The surface that this antibody Fv covered on the omega subunit of bacterial RNA polymerase was mostly helical: a hydrophobic patch with charged side chains around it and loop residues at its edges.

The target sequence: MLNPSVNDLVEIVGSKYTLIVLAAKRAREINLGAIPTVDMPNSNKAVSIATQEIYEGKITYTRIKE

The starting heavy and light chains: VH: QVQLVQSGAEVKKPGSSVKVSCKASGGTFDNFDVSWVRQAPGQGLEWMGWIFPGIGIQNYAQKFQGRVIITADESSNTAYMELNSLKSEDTAVYYCAKEDYDDDDDDIDEDGGPFDIWGQGTMVTVSS VL: DIVLTQTPLSLPVSLGDQASISCRSSQSIVDSNGNTLLHWYLQKPGQSPKLLIYKVSNRFSGVPDRFSGSGSGTDFTLKISRVEAEDLGVYFCSQMDDYGNPTFGAGTKLELK

Here is the predicted structure of the unmutated complex.
Amino acid sequence: MLNPSVNDLVEIVGSKYTLIVLAAKRAREINLGAIPTVDMPNSNKAVSIATQEIYEGKITYTRIKE
Amino acid sequence: QVQLVQSGAEVKKPGSSVKVSCKASGGTFDNFDVSWVRQAPGQGLEWMGWIFPGIGIQNYAQKFQGRVIITADESSNTAYMELNSLKSEDTAVYYCAKEDYDDDDDDIDEDGGPFDIWGQGTMVTVSS
Amino acid sequence: DIVLTQTPLSLPVSLGDQASISCRSSQSIVDSNGNTLLHWYLQKPGQSPKLLIYKVSNRFSGVPDRFSGSGSGTDFTLKISRVEAEDLGVYFCSQMDDYGNPTFGAGTKLELK
């Protein structure tokens, strides 16, 4: 089970600030009962599960462009 | 209204470690992005690393990778910076600073922000 | 590895003068969202830095309107229309990249002639 680095996560989502928002939103969903999308969660902590989902490409988001 | 209050000045010997605290008052760490920045006497500002306590992620400047440990305790609204293997070149004022990023609750593409609040600074003197 | 170059490094003035400080980046600092995260700070003697201008041209709360920021691409300028004694100190520009990693200019000392 990998604990992805912040740099790896930023490469996937485009910025630290997008990462913060995405991980926080997904962690809240998990804490409210959403089922993790990864087969082998790396932690029982929602934020760790959310970052694993981002790293493994299991969640999607729409980036707003200018 | 948020204030960052740092621990007091320290005098250290080469080879030792220092741990500086930075306590937020008048707010919480929920939306804080706390950076540590140092300033050697008569010199400019040097970023050391940041932590975002709300989701428990951090990053370090390459120069300090392996010597710096940045942590936070959300229950006490306190961030910490520990610098190991001190040398005389580490003599500086160490600041914590809060990044105020633009957080709209439902937006995915948030923008970075400036360091809008700085702690008072902690003088660390490393002398033999 | 974005370098911010400030000029001048020292700017002697008389009170009431107009002052102009330049910050040039080694490459474009427009982030992935189209924002330019170029900020200005003032550090008065014996104090920590304080935010003046964020995102090129926005005055932070409580900053007098004699301070203005401008620029684009790689060239940025802070202007003070009429220098007051409380404006003396060292001015730093900074930038923030997509990884949240800042760099700072070396500073410009605004001091009395």

Numbering was sequential along each chain. All structures and outcomes were computed, so binding here means predicted interface quality, untested by experiment.

At the start, heavy-chain CDR-H2 lay over the target's Val6, Ile20 and Val47. CDR-H3 reached Tyr17, Val21 and Arg63, acidic heavy-chain residues paired with Lys16, and the light chain met Asn7, Glu11 and Arg63.

## Heavy-chain 107, light-chain 101

We began with heavy-chain Asp107 to Glu and light-chain Asn101 to Ser. The aspartate had grazed the target's Val21 and Lys25, while the asparagine had no lasting contact. The variant was computed to be neutral, so the starting design stayed. Neither new residue engaged the target, which probably explained the indifference.

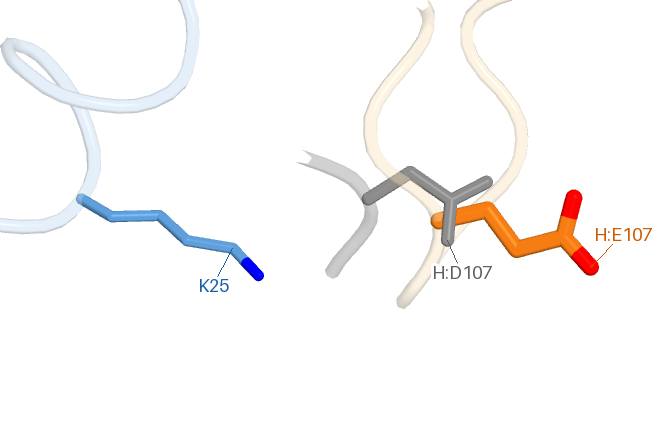
Heavy-chain Asp107 to Glu near Lys25, with the old side chain gray, the new one orange and target residues blue. In every panel, a dashed line is a polar contact in that particular model; the text follows the consensus of the predictions, so the two can differ.

## Heavy-chain 58 and 112

Next came heavy-chain Gln58 to Ile and Gly112 to Pro, at positions that had brushed the target's Val6 and Tyr17, respectively. This pair was computed to be strongly unfavorable. No reliable complex emerged. Proline restricts a backbone that glycine leaves flexible and may have distorted CDR-H3, though it was not tested alone.

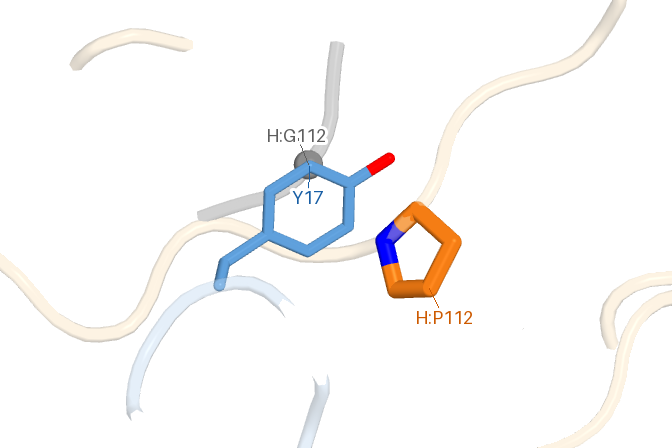
Heavy-chain Gly112 to Pro, with the target's Tyr17.

## Heavy-chain 101, light-chain 99

Heavy-chain Tyr101 to Arg replaced a ring lying against the target's Tyr17 and Ile20. Light-chain Tyr99 to Arg replaced one that touched Asn7 and Val10 and hydrogen-bonded to Glu11. The computed effect was negligible. Heavy-chain Arg101 kept both contacts, presumably through its long aliphatic stem. Light-chain Arg99 only skimmed the surface, but new hydrogen bonds elsewhere may have compensated.

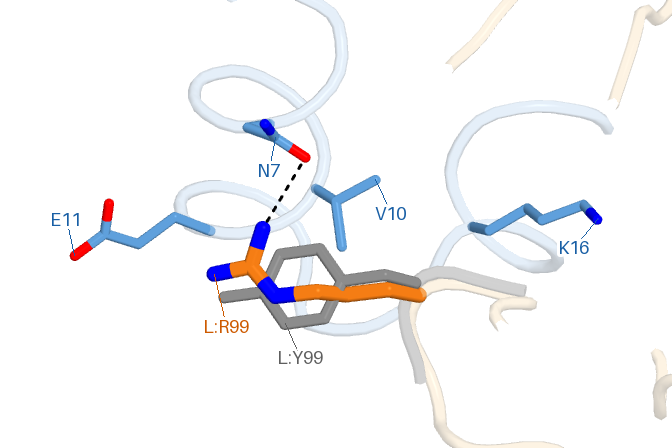
Light-chain Tyr99 to Arg, with the target's Asn7, Val10, Glu11 and Lys16.

## Heavy-chain 101 and 110

Heavy-chain Tyr101 to Asp came with Glu110 to Thr, where the glutamate had rested against the target's Val21. The variant was computed to be on a par with the start. Asp101 lost hold of Tyr17 and Ile20, while Thr110 touched both Tyr17 and Val21, perhaps offsetting the loss.

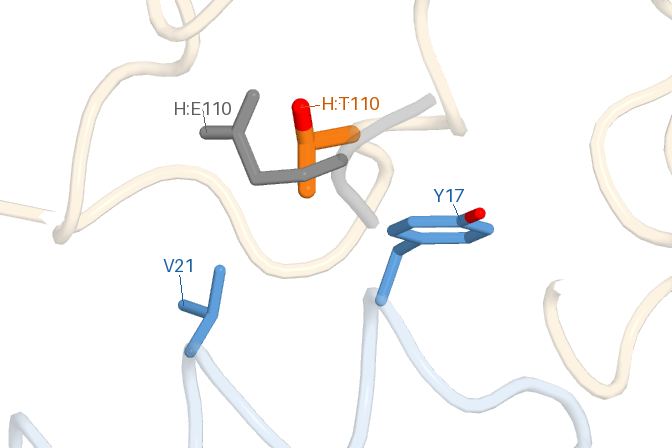
Heavy-chain Glu110 to Thr, with the target's Tyr17 and Val21.

## Heavy-chain 32 and 103

Heavy-chain Phe32 to Leu and Asp103 to Tyr changed two residues with no persistent target contact. Together they were computed to be favorable, and this became the best design so far. Leu32 stayed out of contact, but Tyr103 settled against the target's Ile20 and Ala24. Covering that hydrophobic surface with a ring was the likely gain, although neither substitution was isolated.

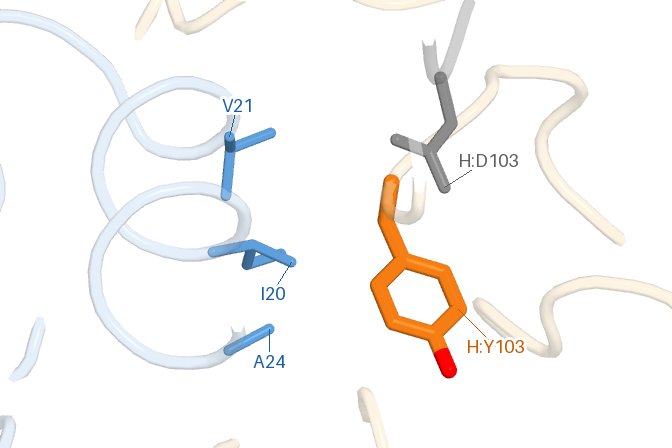
Heavy-chain Asp103 to Tyr, with the target's Ile20, Val21 and Ala24.

## Heavy-chain 50, light-chain 100

We then had heavy-chain Trp50 to Gln and light-chain Gly100 to Val. The tryptophan had pressed against the target's Val6 and Lys16, and the glycine lay at the fringe of Lys16 and Tyr17. The result was computed to be highly unfavorable, with no trustworthy placement of the antibody. Losing the broad indole, crowding the glycine's space, or both could have been responsible.

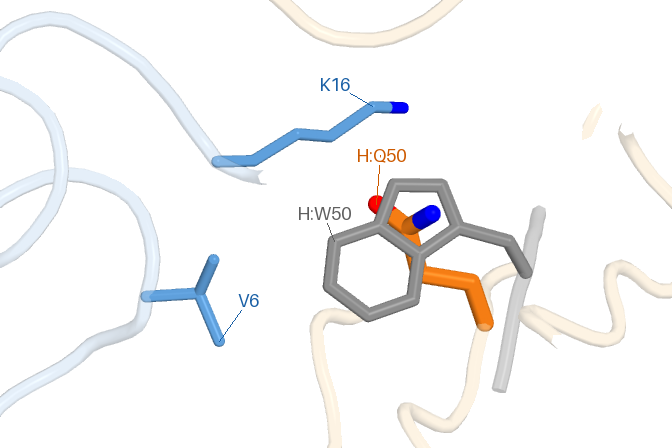
Heavy-chain Trp50 to Gln, with the target's Val6 and Lys16.

## Heavy-chain 55 and 105

Heavy-chain Ile55 to Phe enlarged a residue touching the target's Ile20, Ala24 and Val47, and Asp105 to Leu replaced one that grazed Val21. The pair was computed to make little difference, and the Leu32 and Tyr103 design stayed. Phe55 added Ala23, while Leu105 met Ala24 and Lys25 and made a backbone hydrogen bond to the latter. The contacts did not explain why this brought no gain.

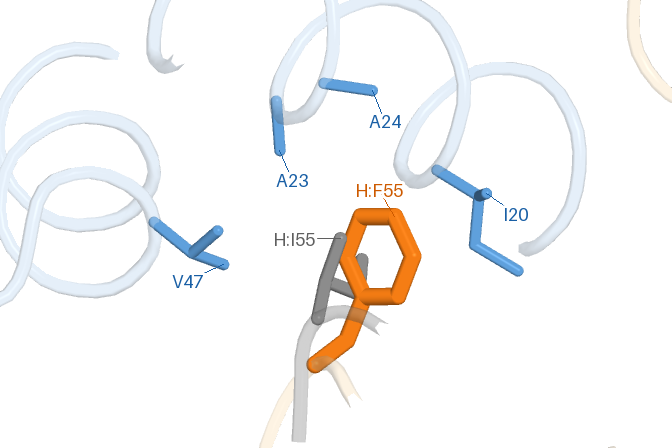
Heavy-chain Ile55 to Phe, with the target's Ile20, Ala23, Ala24 and Val47.

## Light-chain 33 and 99

Light-chain Asn33 to Ala and Tyr99 to Phe removed groups that hydrogen-bonded to the target's Arg63 and Glu11, respectively. This was computed to be neutral. Ala33 fell out of contact, while Phe99 kept the ring's packing against Asn7, Val10 and Glu11. Both bonds seemed dispensable, perhaps because water competes well at an interface's rim.

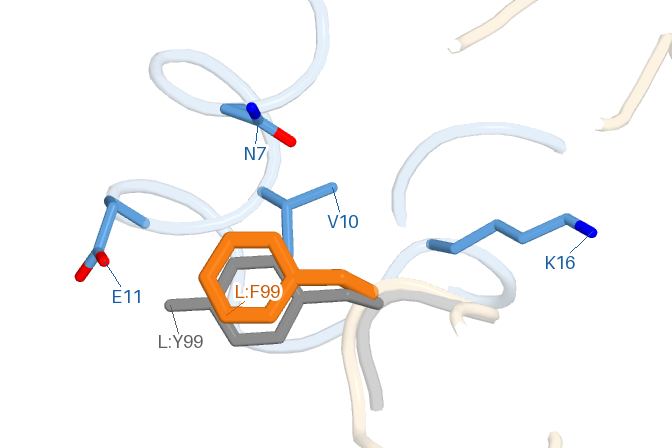
Light-chain Tyr99 to Phe, with the target's Asn7, Val10, Glu11 and Lys16.

## Heavy-chain 52 and 101

Heavy-chain Phe52 to Ile and Tyr101 to Leu exchanged rings that lay against the target's Ile20 and Tyr17, respectively. The variant was computed to be markedly unfavorable. Both contacts survived and Ile52 added Lys16, though heavy-chain Asn59 lost its hydrogen bond to Asn7. The contacts offered no clear cause. Since position 101 had tolerated arginine and aspartate, losing the Phe52 ring was the likelier one.

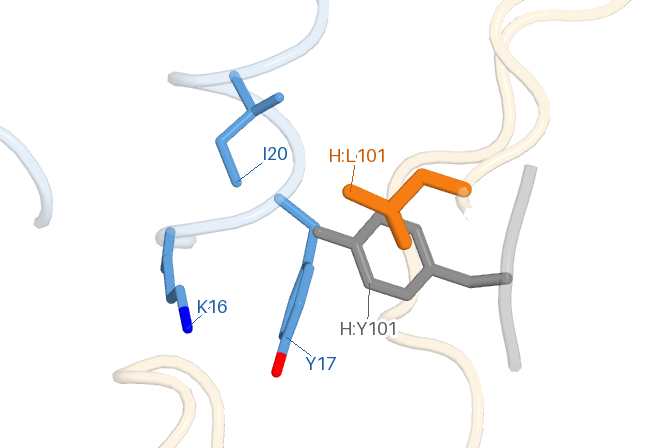
Heavy-chain Tyr101 to Leu, with the target's Lys16, Tyr17 and Ile20.

## Heavy-chain 58 and 108

Heavy-chain Gln58 to Tyr, at the margin of the target's Val6, accompanied Ile108 to Glu. The isoleucine had touched Val21, Leu22, Tyr61 and Arg63, with a backbone hydrogen bond to Thr18. No appreciable change was computed. Tyr58 remained marginal, and Glu108 traded those contacts for a salt bridge to Lys25, apparently an even exchange.

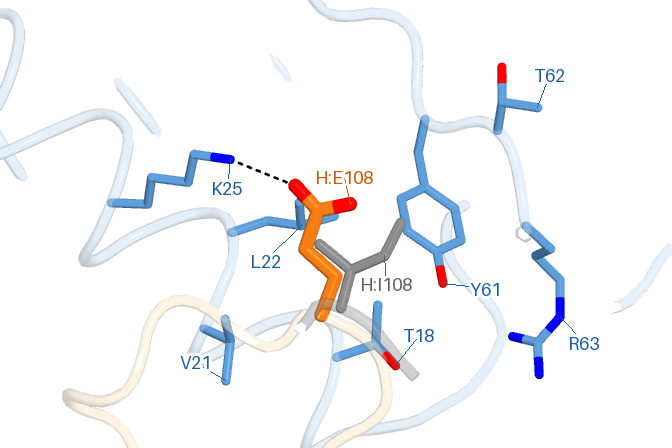
Heavy-chain Ile108 to Glu, with target residues including Thr18, Val21, Lys25 and Arg63.

## Heavy-chain 101 and 107

Heavy-chain Tyr101 to Lys altered a neighbor of the target's Tyr17, and Asp107 to Tyr altered a residue skimming Val21 and Ile64. The combination was computed to be unfavorable. Lys101 still touched Tyr17 and Tyr107 gained nothing, while light-chain Asp98 lost Ser15 and its backbone hydrogen bond to Lys16. A less acidic CDR-H3 may have suited this basic surface less well, though arginine at 101 had been tolerated.

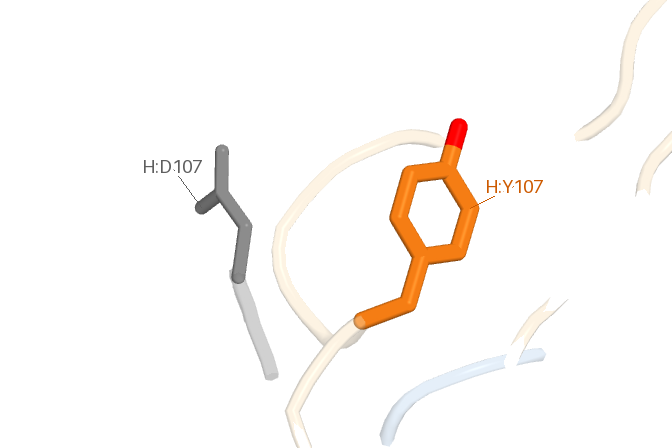
Heavy-chain Asp107 to Tyr, with the old binder laid onto the new pose and no target residue near enough to draw.

## Heavy-chain 105, light-chain 100

Heavy-chain Asp105 to His was paired with light-chain Gly100 to Ser. The aspartate had only brushed the target's Val21, and the glycine Lys16 and Tyr17. A strongly unfavorable effect was computed. His105 stayed peripheral, Ser100 made no lasting contact, and nearby light-chain Asp98 lost its backbone bond to Lys16. With leucine tolerated at heavy-chain 105, the suspicion was that CDR-L3 needed its glycine.

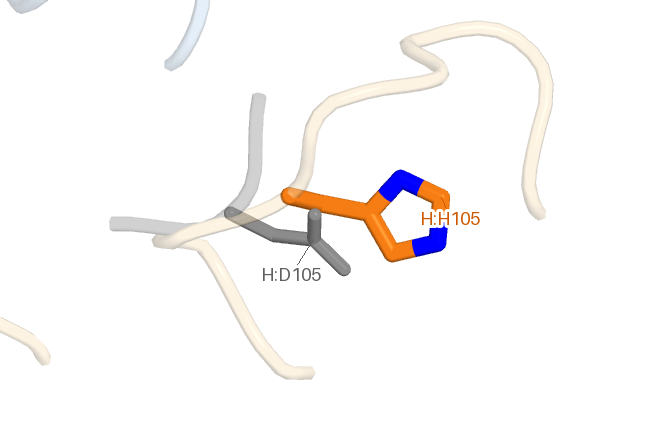
Heavy-chain Asp105 to His, with no target residue close enough to draw.

## Heavy-chain 50, light-chain 35

Heavy-chain Trp50 to Glu changed the residue against the target's Val6 and Lys16, while light-chain Asn35 to Gln changed one away from the contact surface. This variant was computed to be severely unfavorable. It gave no dependable complex. Both polar replacements of Trp50 had now fared badly, suggesting that its large nonpolar face mattered more than a possible charge pair with Lys16.

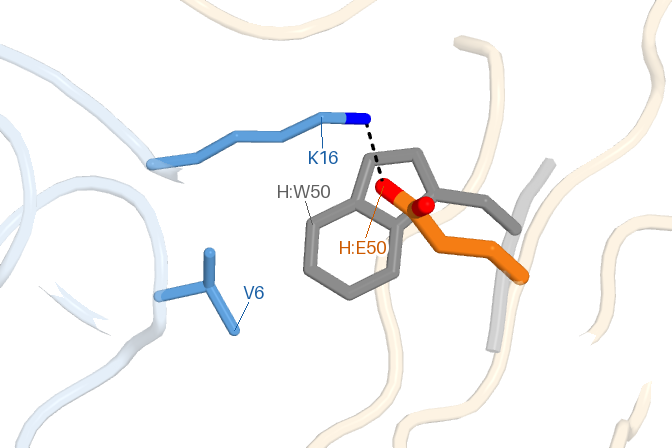
Heavy-chain Trp50 to Glu, with the target's Val6 and Lys16.

## Heavy-chain 57 and 105

Heavy-chain Ile57 to Leu reshaped a residue touching the target's Val6, and Asp105 to Glu lengthened one that grazed Val21. The pair was computed to be favorable and was carried forward as the best design so far. Leu57 reached Leu19, heavy-chain Asn59 took over Val6, and Glu105 formed a salt bridge with Arg28. The hydrophobic fit, the acid's longer reach, or both may have helped.

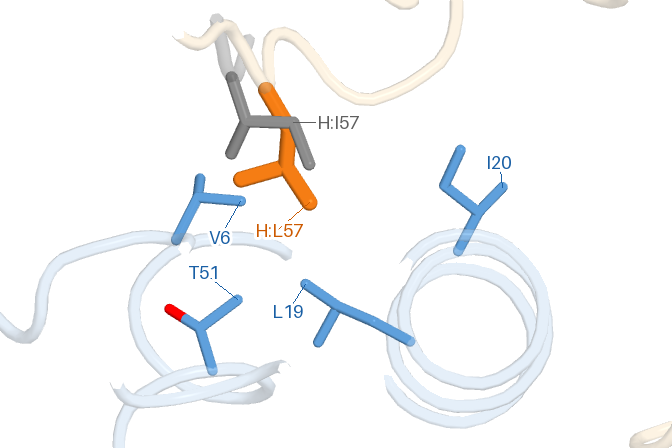
Heavy-chain Ile57 to Leu, with the target's Val6, Leu19, Ile20 and Thr51.

## Heavy-chain 103 and 107

Heavy-chain Tyr103 to Phe removed the hydroxyl from a ring covering the target's Ile20 and Val21, and Asp107 to Glu extended a residue at Val21's edge. The computed outcome was essentially unchanged. Phe103 covered the same residues plus Ala24, and Glu107 remained marginal, so the ring seemed to matter more than its hydroxyl.

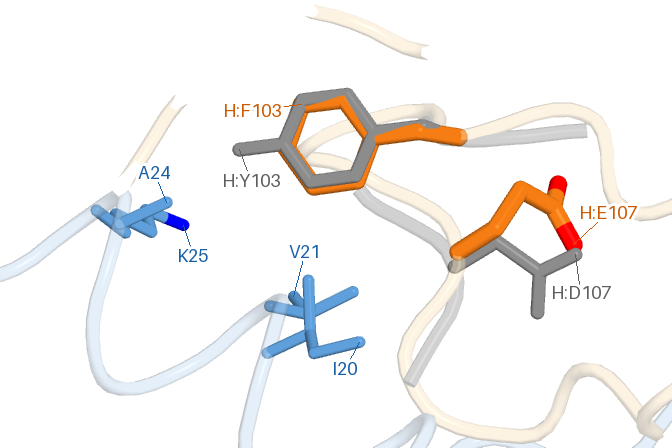
Heavy-chain Tyr103 to Phe and Asp107 to Glu, with the target's Ile20, Val21, Ala24 and Lys25.

## Heavy-chain 57 and 111

Heavy-chain Leu57 to Met changed the partner of the target's Leu19, alongside Asp111 to Thr at the periphery of Tyr17. These substitutions were computed to be neutral. Met57 touched both Val6 and Leu19, while Thr111 stayed peripheral. Either nonpolar side chain apparently served at 57.

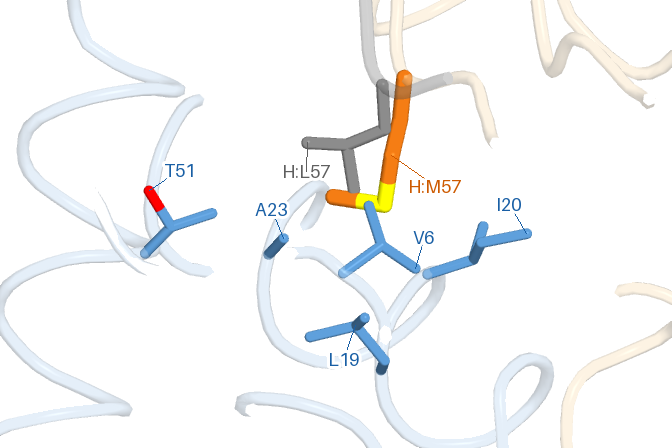
Heavy-chain Leu57 to Met, with target residues including Val6, Leu19 and Ile20.

## Heavy-chain 107 and 108

Heavy-chain Asp107 to Asn neutralized a residue skimming the target's Val21. Ile108 to Val shortened one that touched Val21, Leu22 and Arg63 and bonded through its backbone to Thr18. The variant was computed to be level with the best design so far. Asn107 stayed marginal and Val108 kept only the backbone bond, implying that the isoleucine's packing contributed little.

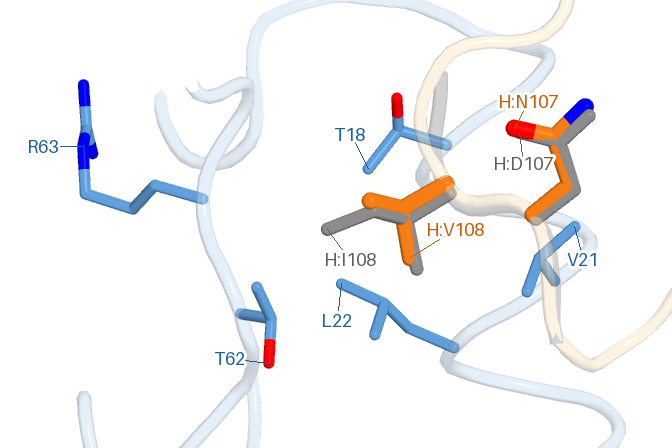
Heavy-chain Asp107 to Asn and Ile108 to Val, with target residues including Thr18, Val21, Leu22 and Arg63.

## Heavy-chain 33 and 58

Heavy-chain Asp33 to Leu removed a salt bridge to the target's Lys16, and Gln58 to Thr changed a residue that brushed Val6. The result was computed to be favorable, and both were kept. Leu33 nestled against Tyr17 and Ile20, heavy-chain Trp50 also reached Ile20, and Thr58 stayed marginal. Heavy-chain Glu99 still paired with Lys16, so hydrophobic cover was plausibly worth more than another acid there, though the leucine was not tested alone.

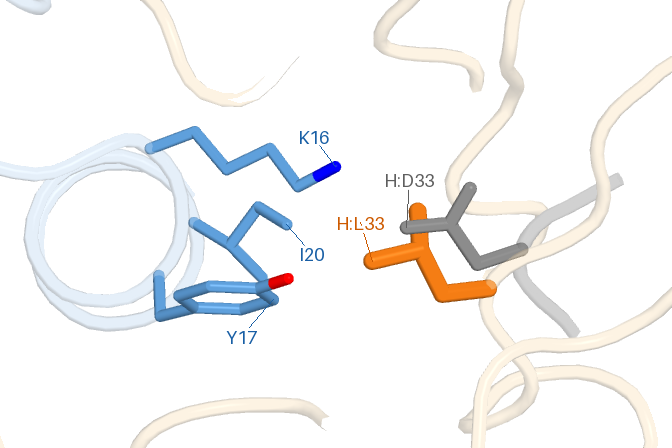
Heavy-chain Asp33 to Leu, with the target's Lys16, Tyr17 and Ile20.

## The design and its target

That variant was the best overall, carrying heavy-chain Leu32, Leu33, Leu57, Thr58, Tyr103 and Glu105 with the original light chain. It was computed to be far more favorable than the start, although its predicted interface was only moderately confident.

Its sequences: VH: QVQLVQSGAEVKKPGSSVKVSCKASGGTFDNLLVSWVRQAPGQGLEWMGWIFPGIGLTNYAQKFQGRVIITADESSNTAYMELNSLKSEDTAVYYCAKEDYDYDEDDIDEDGGPFDIWGQGTMVTVSS VL: DIVLTQTPLSLPVSLGDQASISCRSSQSIVDSNGNTLLHWYLQKPGQSPKLLIYKVSNRFSGVPDRFSGSGSGTDFTLKISRVEAEDLGVYFCSQMDDYGNPTFGAGTKLELK

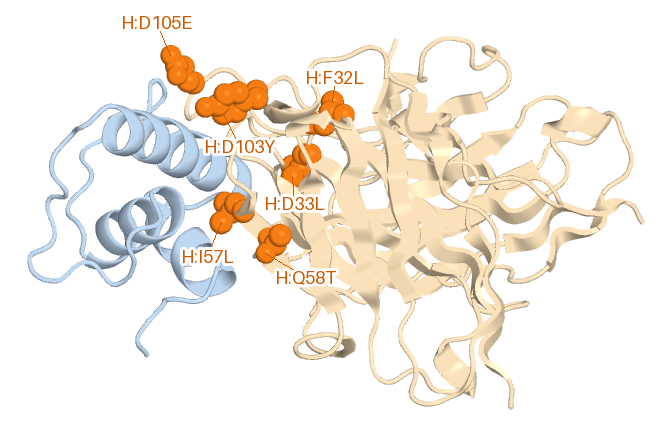
The whole final complex, with the target pale blue, the binder pale orange and side chains that differ from the start as orange spheres.

The predictions favored nonpolar cover over the target's Val6, Tyr17, Leu19, Ile20, Val21 and Ala24. In the heavy chain, that meant tryptophan at 50, phenylalanine at 52, an aromatic ring at 103, leucine at 33, and leucine or methionine at 57. Around this patch they favored acids facing basic residues: heavy-chain Glu99 to Lys16, Glu105 to Arg28, and Asp109 to Arg63, although positions 99 and 109 were never varied.

Heavy-chain 108 and the light-chain hydrogen bonds from Asn33 and Tyr99 appeared forgiving. Because substitutions came in pairs, the cautions remained inferences, but the predictions favored avoiding polar replacements of heavy-chain Trp50, loss of the Phe52 ring, proline at heavy-chain 112, and added bulk at light-chain Gly100.